# Designing a nanobody against a helix-turn-helix protein

The target is a DNA-binding helix-turn-helix (HTH) domain-containing protein from Nitrospirota.

Target sequence: MEKEKSKLMNALEAFEKDFIISTMQTQGWSRKKTALDLGIPISTLKYKMKKLGIYESVPKRRTVKPKVL

Starting nanobody, numbered sequentially along the chain: EVQLLESGGGLVQPGGSLRLSCAASGRTSSIFSMAWFRQAPGKERELVSEIKGNGKTNYADSVKGRFTISRDNSKNTLYLQMNSLKPEDTAVYYCNAVVRDGGRIFVYWGQGTLVTVSS

Predicted starting complex, target first:
Amino acid sequence: MEKEKSKLMNALEAFEKDFIISTMQTQGWSRKKTALDLGIPISTLKYKMKKLGIYESVPKRRTVKPKVL
Amino acid sequence: EVQLLESGGGLVQPGGSLRLSCAASGRTSSIFSMAWFRQAPGKERELVSEIKGNGKTNYADSVKGRFTISRDNSKNTLYLQMNSLKPEDTAVYYCNAVVRDGGRIFVYWGQGTLVTVSS
Repeated sequence: MEKEKSKLMNALEAFEKDFIISTMQTQGWSRKKTALDLGIPISTLKYKMKKLGIYESVPKRRTVKPKVL
Repeated sequence: EVQLLESGGGLVQPGGSLRLSCAASGRTSSIFSMAWFRQAPGKERELVSEIKGNGKTNYADSVKGRFTISRDNSKNTLYLQMNSLKPEDTAVYYCNAVVRDGGRIFVYWGQGTLVTVSS
């Protein structure tokens, strides 16, 4: 079961991925506000984002600048 | 990876216009959609406008008819034409890109450009 996904499961995952992204967009990419809007716990949202391969990156900082602890 | 750099912000009087630019570099062919967000002092970040890979655009109600988003794929640059500016439009404007890569979604942000609308 875990090794292969049906055509239906693939379609459901694609829809869920797009829906979460769209809601994140609407909510300014706030995980807290997105979870509230979706009616799920924030821990569930974090889990789903990781499972679905949704990653938010911040701009990388240059490490050559003087450090601050 | 995708790097985003905003420009074109500044001080403008009410009723004025500005055009923001966001230059994208890196693996730009993987960009699925791009958007402008803004954050006013003491407020939460909000979606201003979005342009999807199929060219479809969306706008926040507060900017419809005044702002126009566009993308020049040959220059890998996103634009926001802002007309009829109001003091309420004062904010830091951020460029955002959603990248689809290997079945994964990566979301990148620029560092922002300040727009101040004031007499």

Every structure and binding outcome described here is a computational prediction, not a measurement.

## Candidate 1: I105W

Problem: Binder Ile105, in CDR3, rests against target Lys17, Ile21 and Ile54, and its backbone hydrogen-bonds with Gly53 and Tyr55. What does tryptophan do here?

Solution: Predicted binding is reduced, and the starting design remains the parent sequence. The nanobody has no reliable placement, perhaps because the indole is too large for this site.

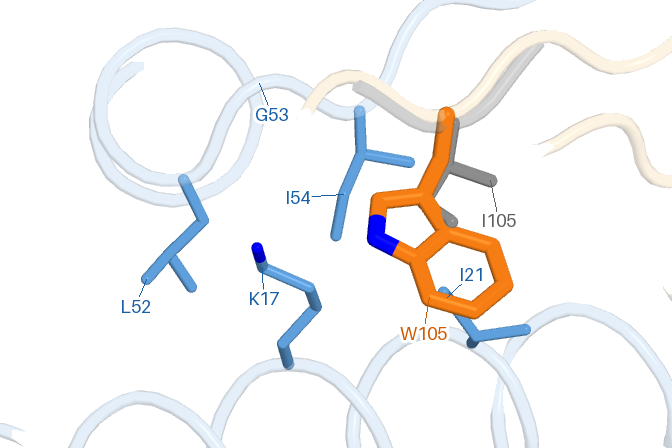
I105W, with the old side chain in gray, the new one in orange, and target residues including Lys17, Ile21 and Ile54 in blue. Dashes in these pictures mark polar contacts in a single prediction; the discussion ignores those that don't recur across predictions.

## Candidate 2: I105L

Problem: Can leucine, an isomer of isoleucine, replace binder Ile105 against target Lys17, Ile21 and Ile54?

Solution: This is a poorer predicted binder and is set aside. Leu105 keeps the backbone bonds but loses target Ile54. Elsewhere, binder Arg100 loses its salt bridge to target Asp18, and binder Trp109 leaves target Pro59. The branching of the side chain appears to matter.

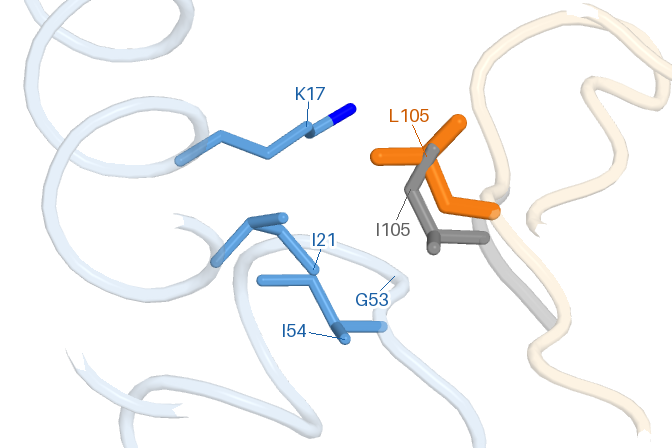
I105L beside target Lys17, Ile21 and Ile54.

## Candidate 3: I105L and V107F

Problem: Binder Val107, also in CDR3, contacts target Trp29 and Glu56 and pairs its backbone with Tyr55 and Ser57. What if it becomes phenylalanine while Ile105, beside target Ile21, becomes leucine?

Solution: The pair is predicted to be very damaging and is dropped. No dependable complex emerges. The loss exceeds that of I105L alone, suggesting that the ring at 107 crowds the paired backbones.

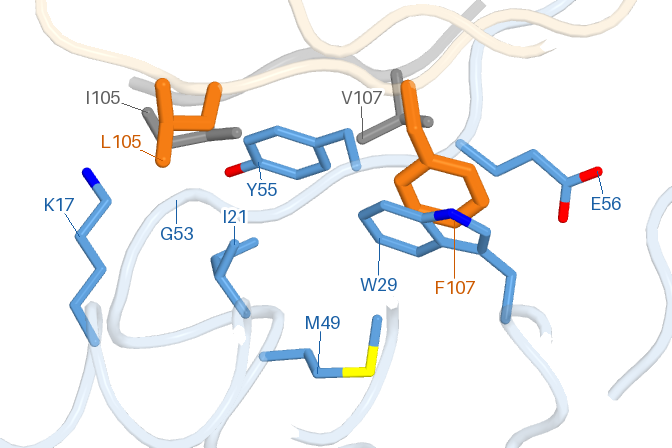
I105L and V107F near target Ile21, Trp29, Tyr55 and Glu56.

## Candidate 4: V107L

Problem: How does leucine alone fare in place of binder Val107, against target Trp29 and Glu56?

Solution: Predicted binding is sharply reduced, so valine stays. The binding mode becomes uncertain, as though even one added carbon is too much here.

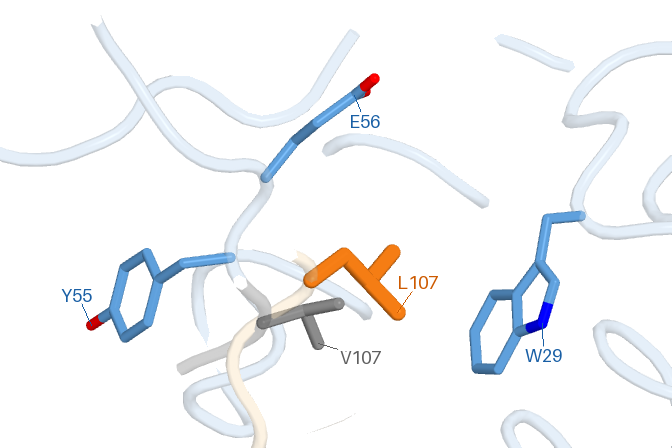
V107L with target Trp29, Tyr55 and Glu56.

## Candidate 5: G103Y and V107A

Problem: Binder Gly103, in CDR3, offers only a backbone hydrogen bond to target Lys17, while Val107 meets target Trp29 and Glu56. What follows from enlarging the first to tyrosine and shrinking the second to alanine?

Solution: Predicted binding is improved, and this becomes the parent sequence. Tyr103 keeps the Lys17 bond, lies against target Leu52 and Gly53, and hydrogen-bonds to Glu13 and the Lys51 backbone. Ala107 preserves valine's contacts. Added surface at 103 and relieved crowding at 107 may both contribute.

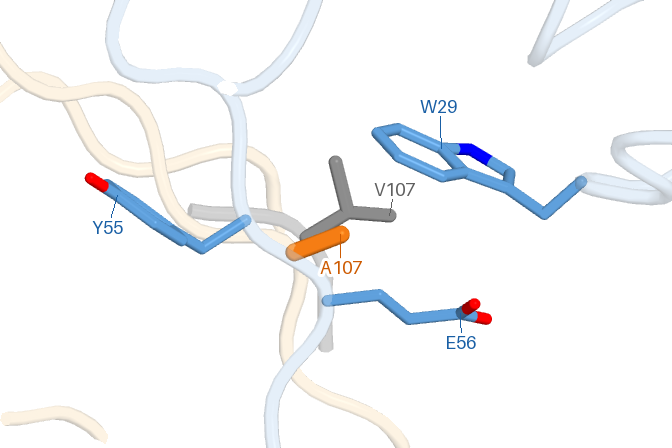
V107A with target Trp29, Tyr55 and Glu56.

## Candidate 6: E50K and Y108T

Problem: In the new parent sequence, binder Glu50 in CDR2 grazes target Gln25, and Tyr108 in CDR3 leans on target Ser57. What do lysine and threonine do in their places?

Solution: The result is a much poorer predicted binder, with no trustworthy pose, and is discarded. Reversing a charge to positive may suit this lysine-rich target badly, but the lost ring could also be responsible.

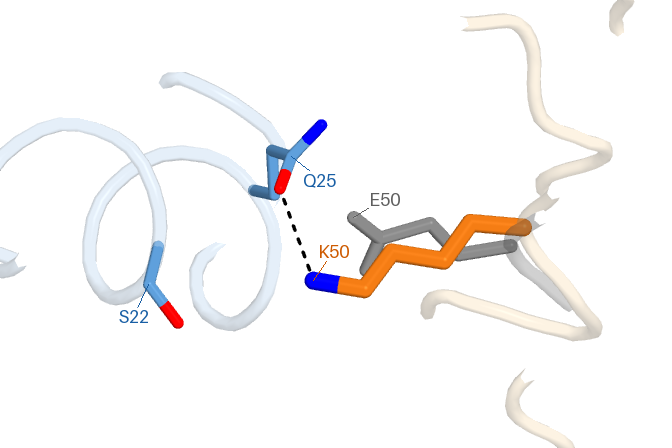
E50K near target Ser22 and Gln25.

## Candidate 7: Y103G and A107E

Problem: Binder Tyr103 reaches target Glu13, Leu52 and Gly53, while Ala107 sits against target Trp29 and Glu56. What if 103 reverts to glycine and 107 becomes glutamate?

Solution: Predicted binding is greatly reduced, and neither mutation is kept. The nanobody finds no convincing position. Glycine gives up the ring's contacts, and glutamate probably forces bulk and a like charge next to Glu56.

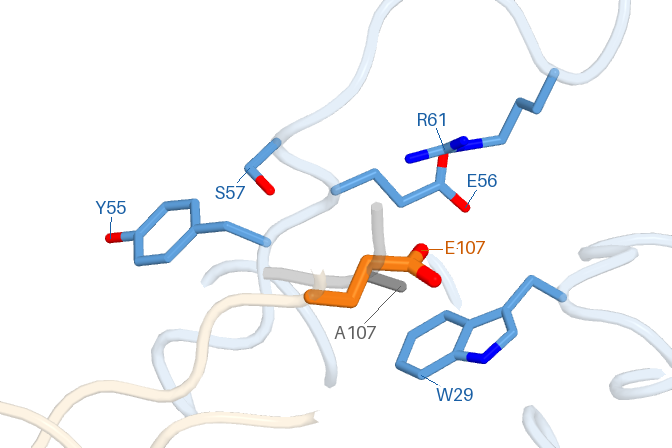
A107E among target Trp29, Tyr55, Glu56 and Ser57.

## Candidate 8: F106Y

Problem: Binder Phe106, in CDR3, lies against target Tyr55. Does adding a hydroxyl matter?

Solution: Predicted binding is essentially unchanged, and the parent sequence stands. Tyr106 makes the same contact, and its hydroxyl finds no evident partner.

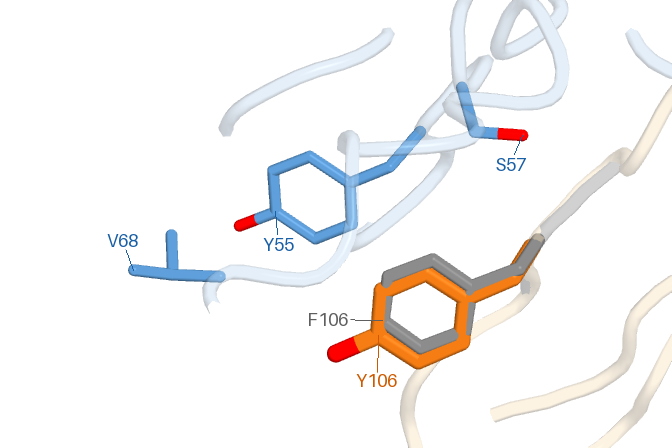
F106Y beside target Tyr55 and Ser57.

## Candidate 9: E50H

Problem: Binder Glu50 makes only slight contact with target Gln25. How does histidine compare?

Solution: The mutation is predicted to be damaging and is left behind. His50 touches Gln25 just as lightly, so contacts do not explain the loss. Since the lysine candidate also suffers, the negative charge may be useful.

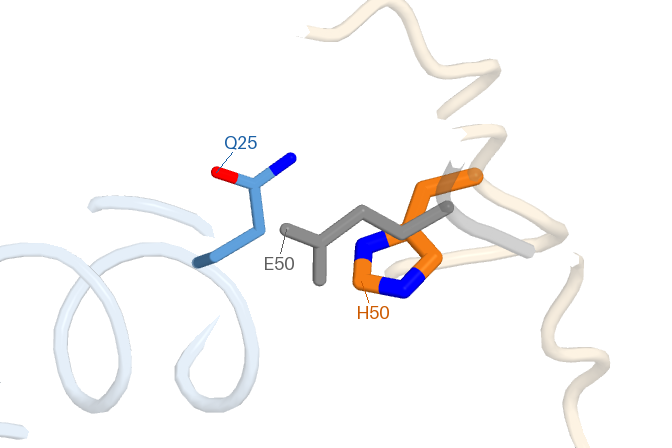
E50H facing target Gln25.

## Candidate 10: N96I and V98A

Problem: Binder Asn96 and Val98, at the start of CDR3, both brush target Gln25 and Trp29. What happens with isoleucine at 96 and alanine at 98?

Solution: Predicted binding is severely reduced, and the pair is rejected. The pose is no longer well defined. These residues may support the loop's shape, though their effects cannot be separated.

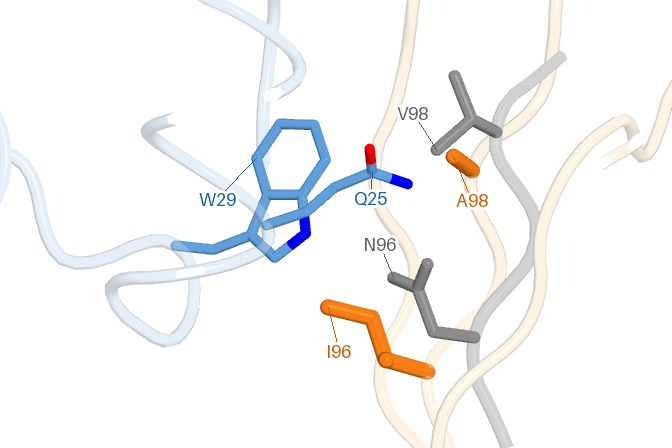
N96I and V98A opposite target Gln25 and Trp29.

## Candidate 11: S33A and I105Y

Problem: Binder Ser33, in CDR1, skims target Gln25, and Ile105 now contacts target Lys17 and Ile21. How do alanine and tyrosine fare at these positions?

Solution: Together they make a far poorer predicted binder, which is not carried forward. Its placement is unreliable. The ring at 105 is the likelier cause, given the tryptophan result, but S33A is not tested alone.

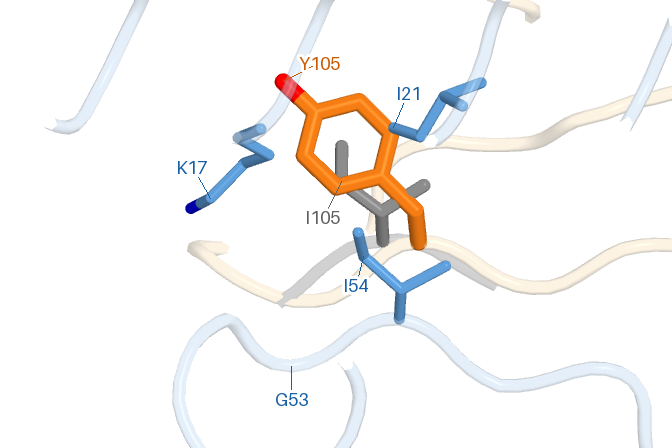
I105Y near target Lys17, Ile21 and Ile54.

## Candidate 12: I105F

Problem: What does phenylalanine, a ring with no polar group, do in place of binder Ile105 against target Lys17 and Ile21?

Solution: It is predicted to be highly damaging, so isoleucine stays. Phe105 retains both contacts and the backbone bonds to target Gly53 and Tyr55, leaving the loss unexplained by contacts. Every replacement tried here hints at a need for isoleucine's compact, branched shape.

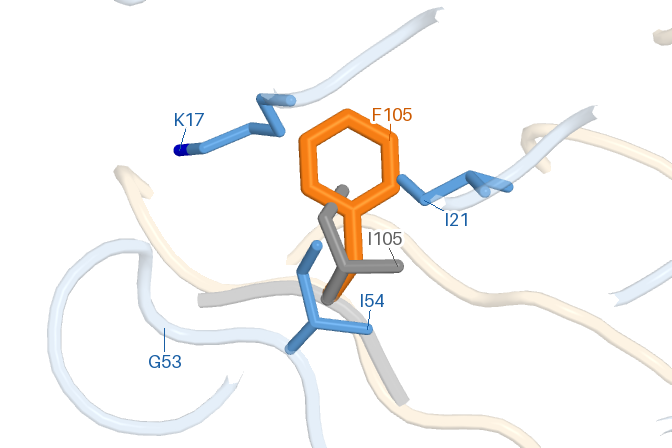
I105F with target Lys17, Ile21, Gly53 and Ile54.

## Candidate 13: Y103N and F106Y

Problem: Binder Tyr103 covers target Leu52 and Gly53 and bonds to Glu13, Lys17 and Lys51, while Phe106 meets target Tyr55. What comes of asparagine at 103 with tyrosine at 106?

Solution: Predicted binding is reduced, and the parent sequence is retained. Asn103 keeps only the backbone bond to Lys17, while Tyr106 still meets Tyr55. Because F106Y alone is tolerated, the missing ring at 103 probably accounts for the decline.

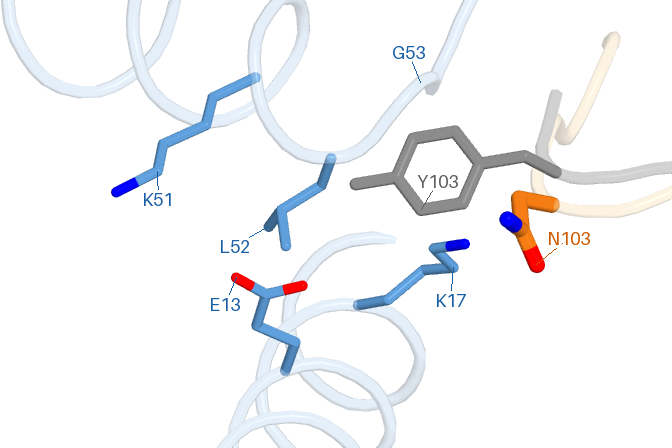
Y103N near target Glu13, Lys17, Lys51, Leu52 and Gly53.

## Candidate 14: F32N and R104D

Problem: Binder Phe32, in CDR1, has no consistent target contact, and Arg104, in CDR3, rests on target Tyr55. What is the effect of asparagine at 32 and aspartate at 104?

Solution: The pair is predicted to be advantageous and joins the parent sequence. Asn32 makes no lasting contact either, and Asp104 still rests on Tyr55, so contacts offer no explanation. A more negative binder may complement the positively charged target, but neither mutation is isolated.

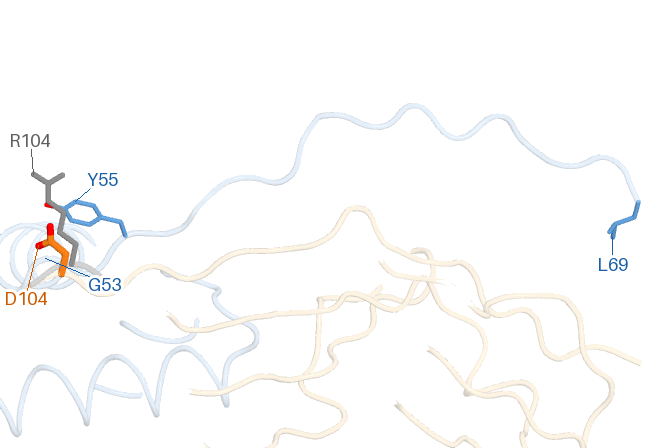
R104D beside target Gly53 and Tyr55.

## Candidate 15: Y108P

Problem: Binder Tyr108 leans on target Ser57, right beside the paired backbones. What does proline do here?

Solution: This candidate is a poorer predicted binder and is not adopted. Pro108 only grazes target Glu56. Binder Val98 gains contact with target Ile21, but Ala107 loses its contact with Glu56 and its backbone bond with Ser57. Proline's rigid ring probably distorts the end of the pairing.

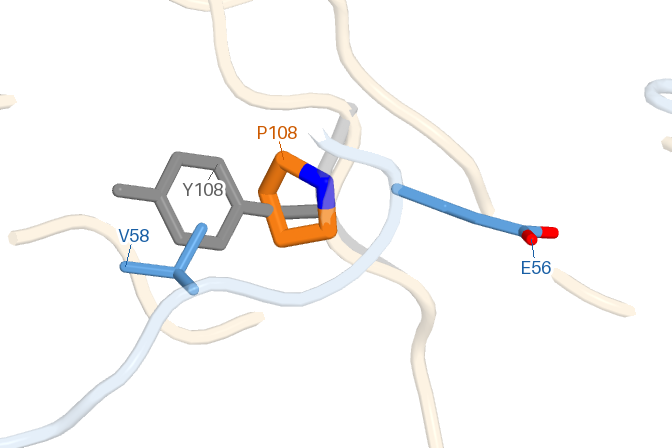
Y108P near target Glu56 and Val58, with the old binder overlaid on the new pose.

## Candidate 16: V98L

Problem: Binder Val98 lies just within reach of target Ile21, Gln25 and Trp29. How does the longer leucine fare?

Solution: Predicted binding is improved, and V98L enters the parent sequence. Leu98 settles against Gln25, although binder Tyr103 loses its bond to the target's Lys51 backbone. The extra length seems to close a gap that valine leaves open.

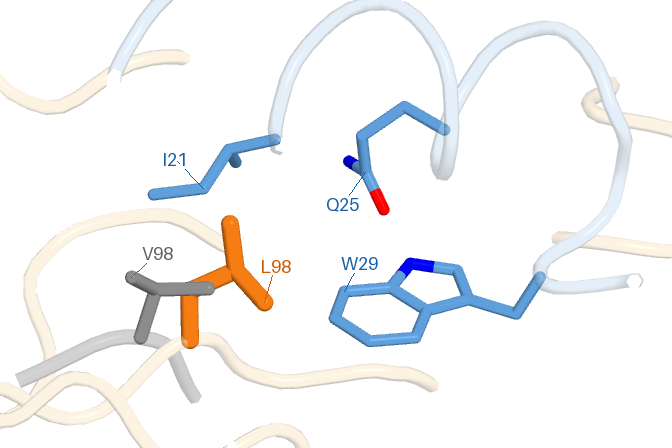
V98L facing target Ile21, Gln25 and Trp29.

## Candidate 17: N96V and Y108T

Problem: Binder Asn96 lightly touches target Gln25 and Trp29, and Tyr108 now only brushes target Ser57. What if they become valine and threonine?

Solution: The combination is predicted to be damaging and is dropped. Val96 has no persistent target contact, Thr108 still brushes Ser57, and binder Tyr103 loses its bond to target Glu13. Either mutation could be shifting the loop.

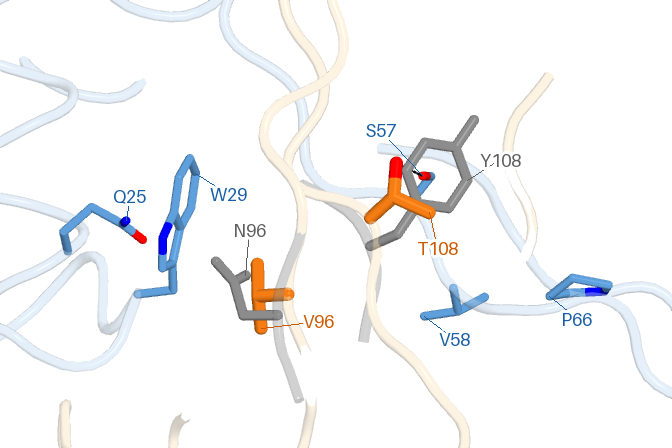
N96V and Y108T near target Gln25, Trp29 and Ser57.

## Candidate 18: D101M and Y103F

Problem: Binder Asp101, in CDR3, makes no regular target contact, while Tyr103 bonds to target Glu13 and Lys17 and covers Leu52 and Gly53. What happens with methionine at 101 and phenylalanine at 103?

Solution: The mutations are predicted to be tolerated, with about the same result, so the parent sequence stays. Met101 also lacks a stable contact. Phe103 loses the Glu13 bond but keeps the rest, suggesting that the ring matters more than the hydroxyl.

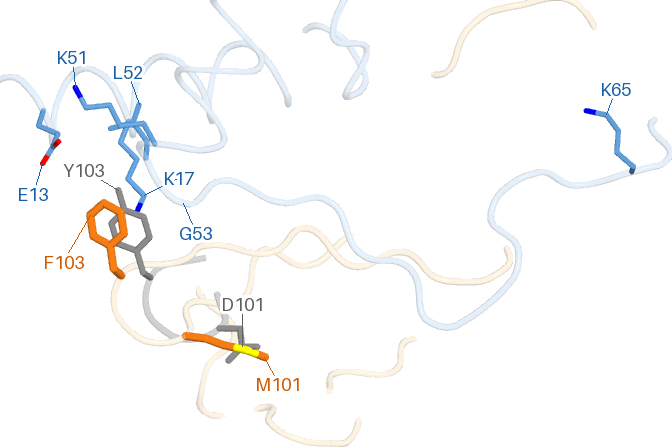
D101M and Y103F with target Glu13, Lys17, Leu52 and Gly53.

## Candidate 19: D101P and F106L

Problem: Binder Asp101 has no steady partner on the target, and Phe106 lies against target Tyr55. How do proline at 101 and leucine at 106 fare?

Solution: Predicted binding is reduced, and both are left out. Pro101 gains no partner, and Leu106 scarcely reaches Tyr55. Target Gly53 now meets binder Asp104 instead of Tyr103. The lost aromatic contact, a stiffened loop or both may be responsible.

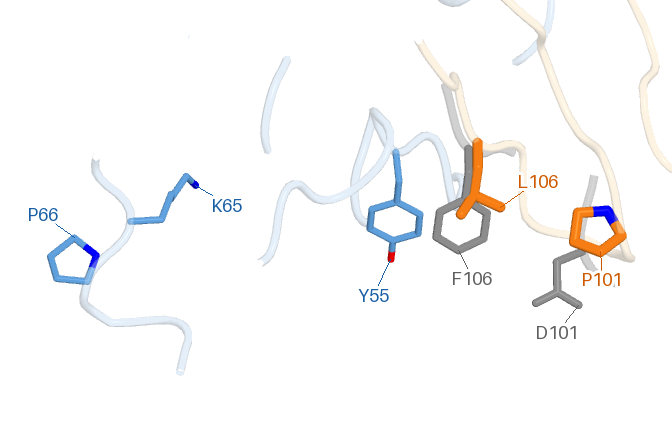
D101P and F106L near target Tyr55, Lys65 and Pro66.

## What this target wants from a binder

The best design is candidate 16, carrying F32N, V98L, G103Y, R104D and V107A. It is a far better predicted binder than the starting nanobody, and its interface is modelled with confidence.

Final sequence: EVQLLESGGGLVQPGGSLRLSCAASGRTSSINSMAWFRQAPGKERELVSEIKGNGKTNYADSVKGRFTISRDNSKNTLYLQMNSLKPEDTAVYYCNALVRDGYDIFAYWGQGTLVTVSS

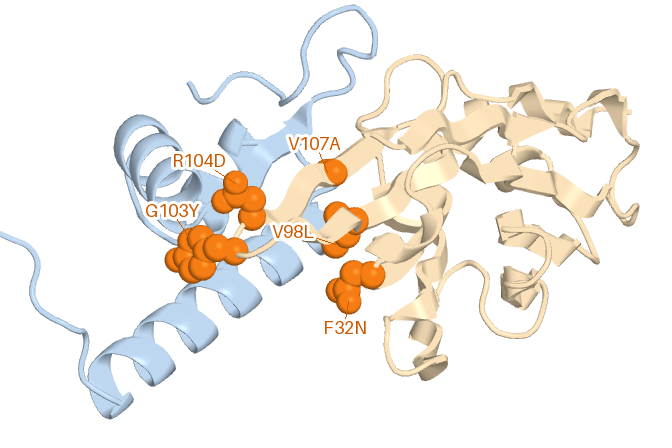
The final complex, with the target in pale blue, the binder in pale orange and the side chains that differ from the start as orange spheres.

The predictions favor a CDR3 that pairs like a strand with the target, binder Ile105 and Ala107 making backbone bonds to target Gly53, Tyr55 and Ser57. Along it, they favor isoleucine at 105 against target Ile21, a small residue at 107 against Trp29, and aromatic rings at 103, over Leu52 and Gly53, and at 106, against Tyr55. Leucine at 98 and glutamate at 50 suit target Gln25. Asn32 and Asp104 are favored as a pair, and Asn96 and Tyr108 are best kept.

The framework also carries the modelled interface, though no candidate varies it. Binder Phe37 and Trp109 lie against target Trp29, and binder Glu44 and Arg45 form salt bridges with target Lys33 and Glu56, respectively.

The predictions disfavor rings or leucine at 105, anything larger than valine at 107, proline at 108, loss of the ring at 103, and histidine or probably lysine at 50.